Antibody Fv mutants against the glucose PTS transporter subunit EIIB

The binder covered a face of the Lactobacillales glucose PTS transporter subunit EIIB made of several strands, their connecting loops and an adjoining helix, with hydrophobic side chains set among charged ones. Structures and outcomes were all computed rather than measured, so every statement about binding is a prediction from a modeled interface.

Target sequence: TEYTDREVQYKKTGGYDAPGILAALGGQENIQAIDNCITRLRLVLADANKVDDDKLKQLGALGVVHLDAQNVQVIIGTKVTTVRNQLEMILG

Starting Fv: VH: QVQLQQSRAELARPGASVKMSCKASGYTSTLRPMQWVKQRPGQALEWIGYIILRNGVTKNNQKFKDKATLTADKSSSTAYMQLSSLTSDDSAVYYCARSHNDDEYWGQGTTLTVSS VL: DIVLTQSPAILSVTPGDSVSLSCRASQSISDDLHWYQQRSHESPRLLITYASIRLSGIPSRFSGNGSGTDFTLNINSVETEDFGMYFCQQDSGFPLTFGGGTKLEIK

A model of the two together, with the target as the first chain:
């Protein structure tokens, strides 16, 4: 049943590990805003230095752009809305 | 029915302050930044800054650091911008804007006229 | 600040003409360039994001291209509702900045 619950969550996210992505962004407490464009998550963070760029890429990100110490974009591609929705569900 | 409704036109004297509002309705999240933009006739649009309604976090264009103060009331889904020490250069239309899903929504604008 | 220079300032055309509007950035902004339309007495409307991606509901006669510093908005077979102001905007760096605009007007 443990694997069944994880499998259901995995299918809902389209194969992205939303909790893993959130952790790579520095955790729930690091997120000030989450938005997206057509292909990118657009994030305002408390501290962009907590972002693990390499881990995000391992989790499926196509790229990570640091605009300043608080503003980061994560290039996801066409499934960005799915990822944003799942992150918003966790962030509550 | 995503909508940004801005407060009515303002007429003010030089040296005064004004506070205008932008109320969001139909949105499902307060985590999206609300942008503020200035438009003087015949001039380029200028980005003033953003505010995040959930937590009040702001980022301001340095040019407007001492001019514009951004605040929010999360419970009413309303962002506010206060403009201080008004001069004729502050006469403009001011817009709020915010994304929802893949779309971008703009308020109707608030016209400020500063006249002696 | 990243400066966006739009040209020409004014384009006078007849409906049915095809036009190209230019936006040039003072430094490379990759593809972080966005195009807005503003009709008289209206709020700006986003047409194209990331240089070439048309938003839902935007007519196919609008297209964008470019990367780095030189960007173009194309309008094939201008229609009467297309007259108005067009602005480019970048979000490659803060502060966010806009171009001075191109006015598309009826000849």
């Amino acid at each position: 049943t443990e694997y069944t619950d994880r499998e259901v969550q995995y299918k809902k996210t389209g194969g992205y590990d939303a909790p893993g992505i959130l952790a790579a962004l520095g955790g729930q407490e690091n997120i000030q805003a989450i938005d997206n464009c057509i292909t990118r998550l657009r994030l305002v963070l408390a501290d962009a230095n907590k972002v693990d760029d390499d881990k995000l890429k391992q989790l499926g990100a196509l790229g990570v752009v640091h605009l300043d110490a608080q503003n980061v974009q994560v290039i996801i591609g066409t499934k960005v809305t799915t990822v944003r929705n799942q992150l918003e569900m966790i962030l509550g | 029915q995503v909508q940004l409704q801005q407060s009515r036109a303002e007429l003010a004297r030089p040296g005064a302050s004004v506070k205008m509002s932008c109320k969001a309705s139909g949105y499902t999240s307060t985590l999206r930044p609300m942008q503020w933009v200035k438009q003087r006739p015949g001039q380029a649009l200028e980005w003033i800054g953003y505010i995040i309604l959930r937590n009040g976090v702001t980022k301001n264009n340095q040019k407007f650091k001492d001019k514009a103060t951004l605040t929010a009331d999360k419970s009413s889904s309303t962002a506010y911008m206060q403009l201080s020490s008004l001069t004729s250069d502050d006469s403009a239309v001011y817009y709020c804007a915010r994304s929802h899903n893949d779309d971008e929504y703009w308020g109707q604008g608030t016209t400020l006229t500063v006249s002696s | 600040d990243i400066v966006l220079t739009q040209s020409p300032a004014i384009l006078s055309v007849t409906p049915g003409d095809s036009v190209s509007l230019s936006c040039r950035a003072s430094q490379s902004i990759s593809d972080d360039l966005h195009w807005y339309q503003q009709r008289s007495h209206e709020s700006p409307r986003l047409l194209i994001t990331y240089a070439s991606i048309r938003l839902s509901g935007i007519p196919s006669r609008f297209s964008g291209n470019g990367s780095g510093t030189d960007f173009t908005l194309n309008i094939n077979s201008v229609e009467t509702e297309d007259f108005g102001m067009y602005f480019c905007q970048q979000d490659s760096g803060f502060p966010l900045t806009f171009g001075g605009g191109t006015k598309l007007e009826i000849k």

Binder residues are marked HC (heavy chain) or LC (light chain) and numbered sequentially along each chain; unmarked residues are the target's. Each mutant was built on and compared with the baseline, the best design up to that point.

1. The mutations were HC S29G+I52S+N55D. HC S29 grazed E88, while in CDR-H2, HC I52 packed against Q32, A33 and V44 and HC N55 hydrogen-bonded to the Q32 backbone. The predicted hold on the target was far looser. No reliable pose emerged, leaving the three mutations inseparable.

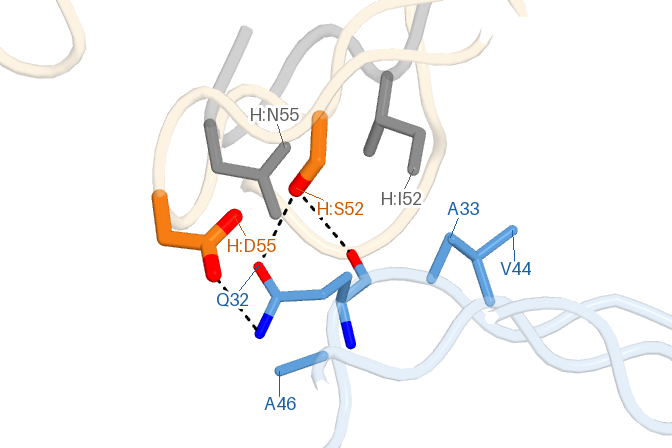
HC I52S+N55D near Q32, A33 and V44, with old side chains gray, new ones orange and target residues blue. Dashes in these pictures mark polar contacts in a single prediction; only those that persist from model to model count as bonds in the text.

2. In HC L31A+R32N+S99N, HC L31 had packed against A33 and I34, HC R32 had formed salt bridges with D35 and E88, and HC S99 had hydrogen-bonded to D35. The combination was predicted to be highly detrimental to binding. HC A31 kept only a backbone hydrogen bond to I34, and HC N32 merely rested on D35. A new bond from HC N99 to R42 apparently could not offset the lost packing and charge pairing.

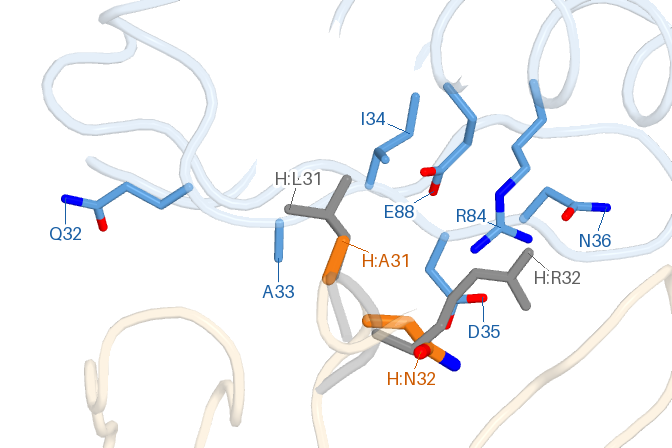
HC L31A+R32N near A33, I34, D35 and E88.

3. HC P33W with LC D91W+F94M replaced a proline lying on A33 and D35, an aspartate paired with R42, and a phenylalanine against L67, D68 and N71. Predicted affinity decreased. The tryptophans found contacts, HC W33 with V44 and LC W91 with L67 and Q73, but the salt bridge disappeared and LC M94 reached only N71. Either loss may have contributed.

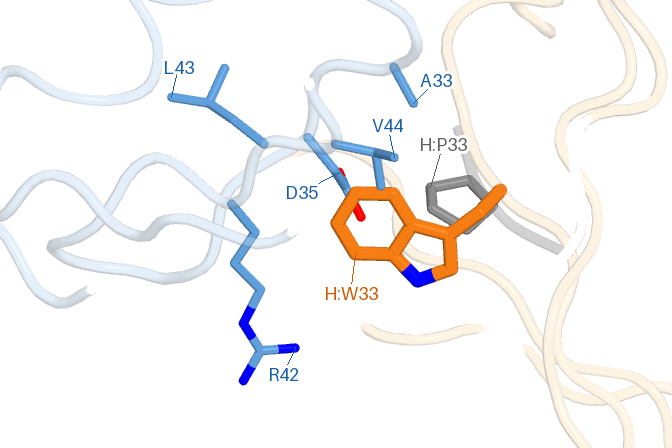
HC P33W near A33, D35, R42 and V44.

4. HC I52Y changed only the isoleucine seated on Q32, A33 and V44. This mutant was predicted to bind much more loosely. It had no dependable pose, suggesting too little room for an aromatic ring against these strands.

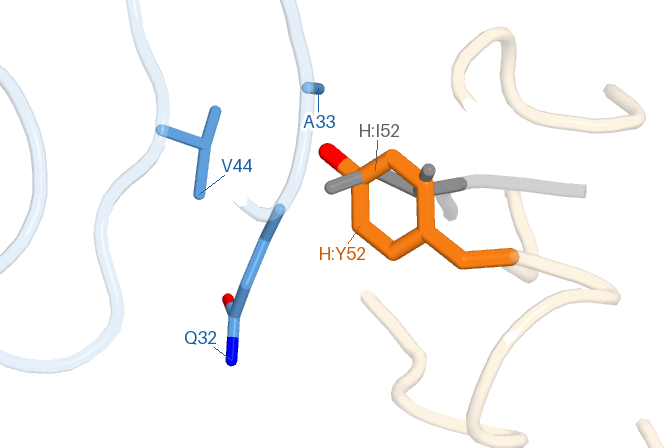
HC I52Y near Q32, A33 and V44.

5. HC N101G removed a CDR-H3 side chain that hydrogen-bonded to R84. The modeled hold became tighter, and this mutant became the baseline. The glycine only brushed N36, while HC L31 gained packing on E88 and HC R32 traded its E88 salt bridge for a hydrogen bond to N36. These contacts did not clearly explain the gain; a more flexible loop may have settled better.

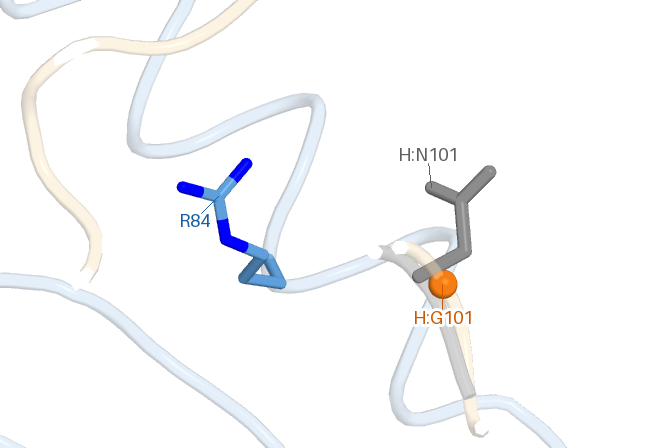
HC N101G near R84.

6. HC R32Y+P33M+G101N restored that asparagine and changed two CDR-H1 residues. HC R32 had paired with D35 but lay near the like-charged R84, HC P33 sat on A33 and D35, and HC G101 scarcely met N36. The set was predicted to benefit binding and was carried forward. HC Y32 packed on D35, HC M33 reached V44, and HC N101 now hydrogen-bonded to N36, I38, T81 and R84. Relief of charge repulsion and a better-seated CDR-H3 were plausible causes, though no mutation was isolated.

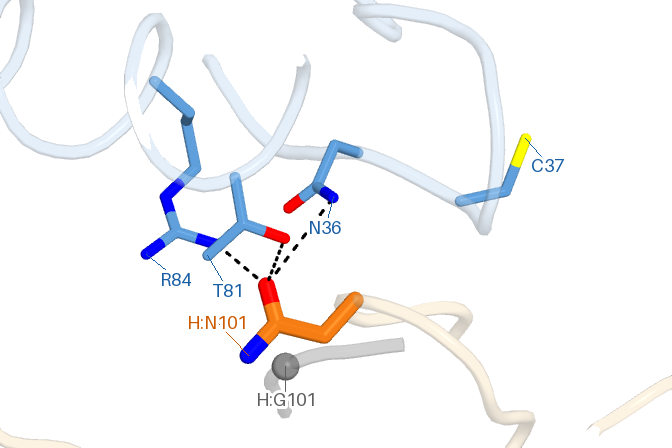
HC G101N near N36, T81 and R84.

7. LC S52Q altered a CDR-L2 residue with no persistent target contact. Predicted affinity was roughly maintained, and the baseline stood. The glutamine made no lasting contact either, which probably explained the indifference.

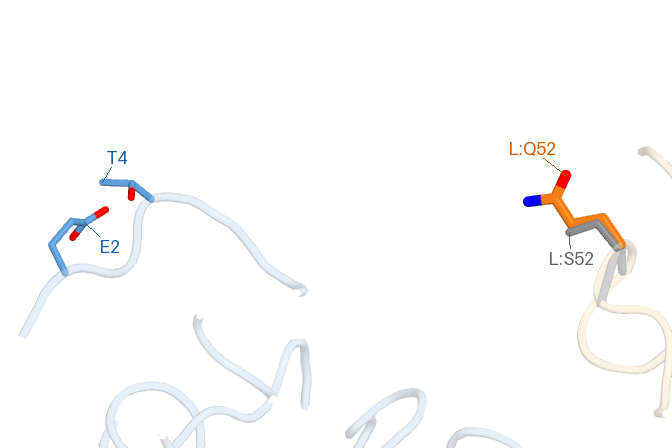
LC S52Q with E2 and T4.

8. HC I52V with LC R54K shortened the residue on Q32, A33 and V44 and replaced an arginine that grazed I38. The mutant was predicted to bind more tightly and became the baseline. HC V52 packed on A33 alone, HC N55 regained a hydrogen bond to the Q32 backbone, and LC K54 stayed peripheral. The smaller valine may have let CDR-H2 sit closer, but the two mutations were not tested apart.

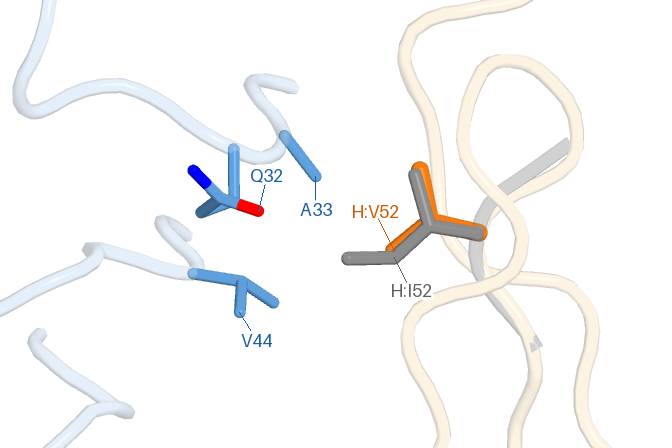
HC I52V near Q32, A33 and V44.

9. HC V52S put a hydroxyl where valine had packed against A33. The computed hold was far looser. The serine hydrogen-bonded to the Q32 backbone, but HC N55 lost its own bond there. A polar contact seemed a poor substitute for hydrophobic packing at this spot.

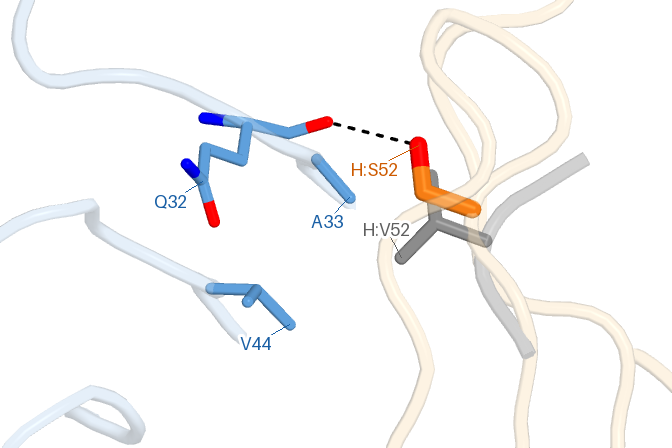
HC V52S near Q32, A33 and V44.

10. HC V52R replaced the same valine on A33 with a long, charged side chain. It was predicted to be severely detrimental to binding. No convincing pose was found. Together with the tyrosine and serine results, this suggested that the site needed a compact aliphatic residue.

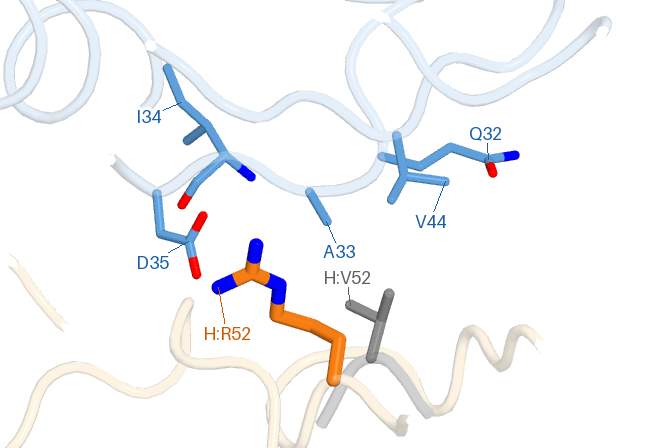
HC V52R near A33, D35 and V44.

11. In HC M33V+Y50F+D102E, HC M33 had packed on R42 and V44, HC Y50 had touched V44 and hydrogen-bonded to N71, and HC D102 had rested on I38. Predicted affinity fell sharply. HC V33 barely reached the target and HC F50, lacking the hydroxyl, lost N71, although HC E102 added contacts with C37 and T81. Weaker packing and the missing bond were the likely costs.

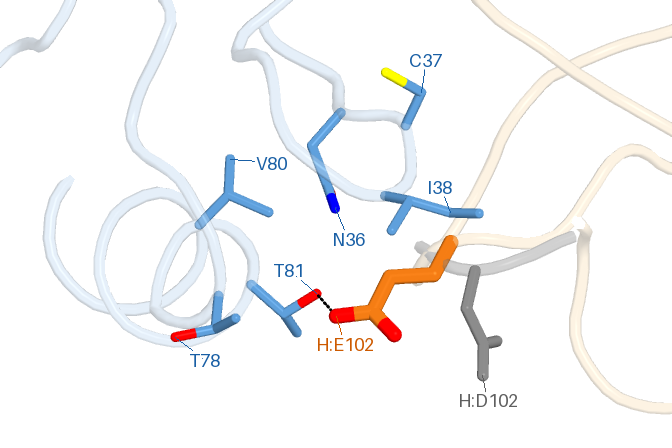
HC D102E near C37, I38 and T81.

12. HC D102E alone lengthened the acidic residue resting on I38. It was predicted to bind about as tightly as the baseline and was not kept. The glutamate preserved the I38 contact, which pointed to HC M33V, HC Y50F or both as the source of the previous loss.

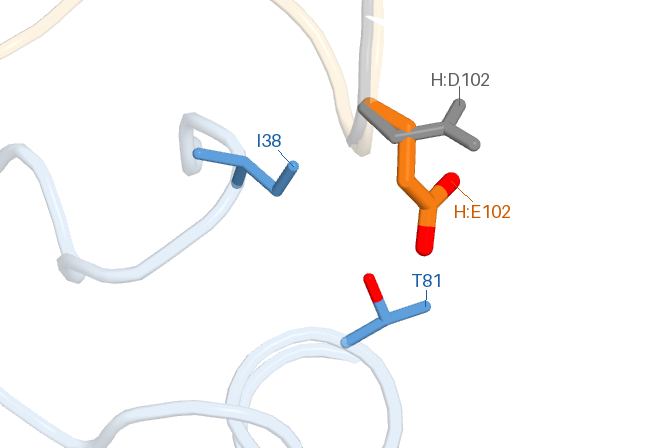
HC D102E near I38 and T81.

13. HC L31Y replaced a leucine that packed on Q32, A33 and I34 and made a backbone hydrogen bond to I34. The predicted hold loosened. The tyrosine kept its I34 contacts but left Q32 and A33 for I31 and L91, and HC N55 lost its bond to Q32. Leucine probably fitted this strand edge more closely.

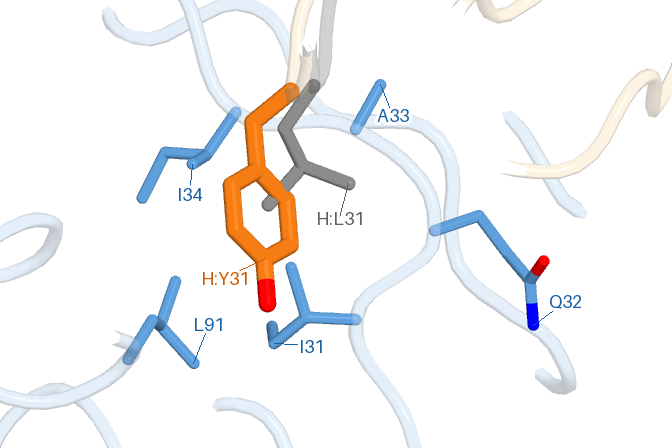
HC L31Y near I31, A33, I34 and L91.

14. LC D91I removed the CDR-L3 carboxylate paired with R42. It was predicted to be very detrimental to binding. The isoleucine only skimmed L67 and Q73, and a new hydrogen bond from HC S99 to R42 did not make up the difference. As with tryptophan here, R42 lost a counter-charge that it appeared to need.

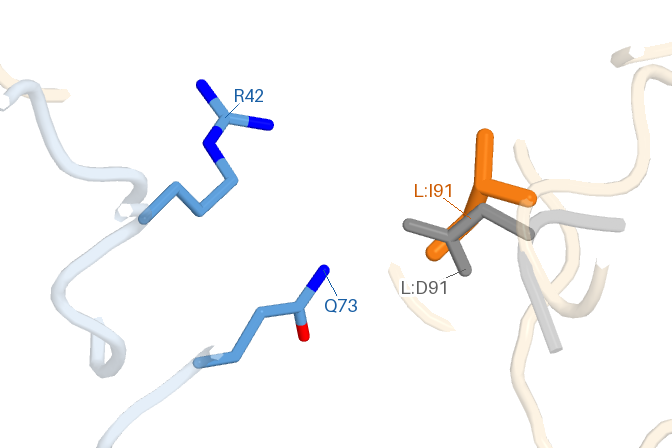
LC D91I near R42 and Q73.

15. In HC L31K+N55F+D102W, HC L31 had covered Q32, A33 and I34, HC N55 had bonded to the Q32 backbone, and HC D102 had touched I38. Modeled affinity dropped steeply. HC K31 lost the packing on A33 and I34, HC F55 touched Q32 without a hydrogen bond, and HC W102 lay on C37 and I38. HC Y32 and HC H100 also lost contacts with D35, suggesting a disturbance shared across the loops.

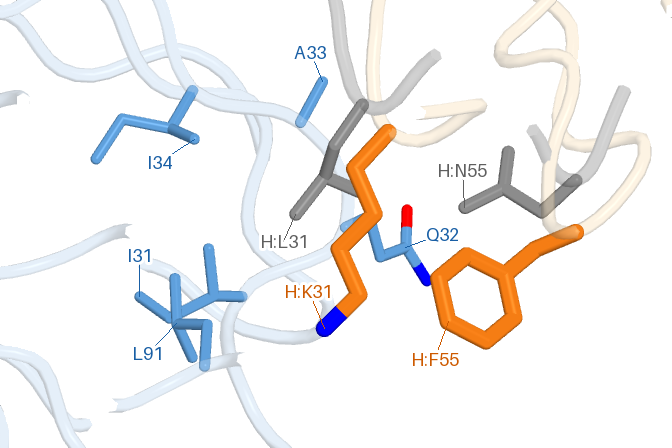
HC L31K+N55F near Q32, A33 and I34.

16. HC Y50G with LC Y50F changed two tyrosines. HC Y50 contacted V44 and N71, while LC Y50 packed on C37 and R40 and hydrogen-bonded to R42. The mutant was predicted to bind far more loosely. It yielded no trustworthy pose, so the missing HC ring and LC hydroxyl could not be judged separately.

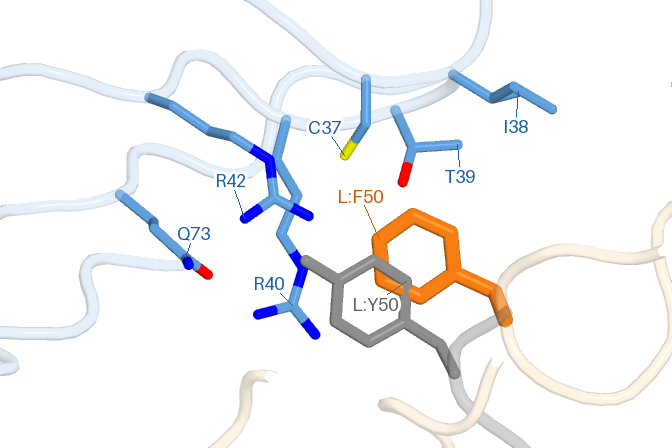
LC Y50F near C37, R40 and R42.

17. HC N101Y with LC D31E replaced the asparagine bonded to N36, I38, T81 and R84 and an aspartate paired with R40. The predicted hold was looser. HC Y101 retained only packing on T81 and a backbone bond to N36, and LC E31, despite keeping the charge, made no stable contact. Both positions may have required the shorter side chain's geometry.

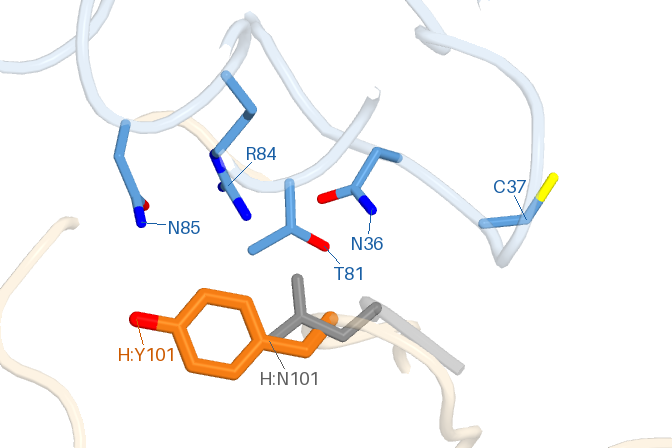
HC N101Y near N36, T81 and R84.

The best design was mutant 8, carrying HC R32Y+P33M+I52V and LC R54K, with HC N101 restored. Its modeled interface was confident, and it was predicted to bind far better than the starting Fv.

Final Fv: VH: QVQLQQSRAELARPGASVKMSCKASGYTSTLYMMQWVKQRPGQALEWIGYIVLRNGVTKNNQKFKDKATLTADKSSSTAYMQLSSLTSDDSAVYYCARSHNDDEYWGQGTTLTVSS VL: DIVLTQSPAILSVTPGDSVSLSCRASQSISDDLHWYQQRSHESPRLLITYASIKLSGIPSRFSGNGSGTDFTLNINSVETEDFGMYFCQQDSGFPLTFGGGTKLEIK

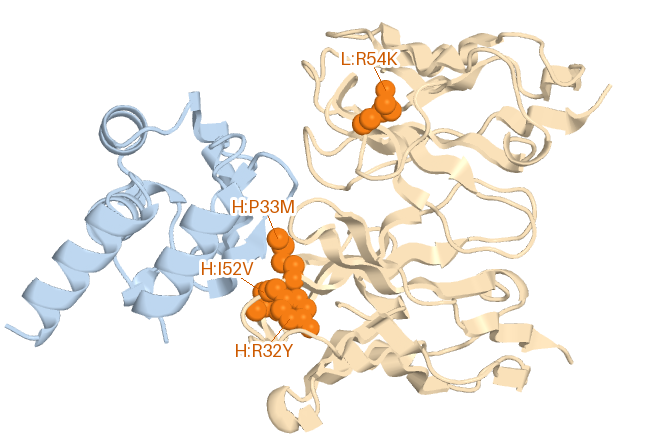
The final complex, with the target pale blue, the binder pale orange and side chains differing from the start as orange spheres.

The predictions favored a close aliphatic fit over the strands bearing A33, I34 and V44: leucine at HC 31 and valine at HC 52, with isoleucine also workable there. They favored an aspartate at LC 91 opposite R42. Evidence from combined mutations also supported tyrosine at HC 32, methionine at HC 33, tyrosine at HC 50 to bond with N71, and asparagine at HC 101 among N36, T81 and R84, although glycine had done better there with the original CDR-H1. LC D31 and LC D32 against R40, LC Y50 and LC F94 also contributed to the modeled interface but were never tested singly.

The mutations the predictions most clearly disfavored were bulky or polar residues at HC 52, tyrosine at HC 31 and loss of the acid at LC 91. LC 52 and HC 102 accepted conservative changes without predicted gain.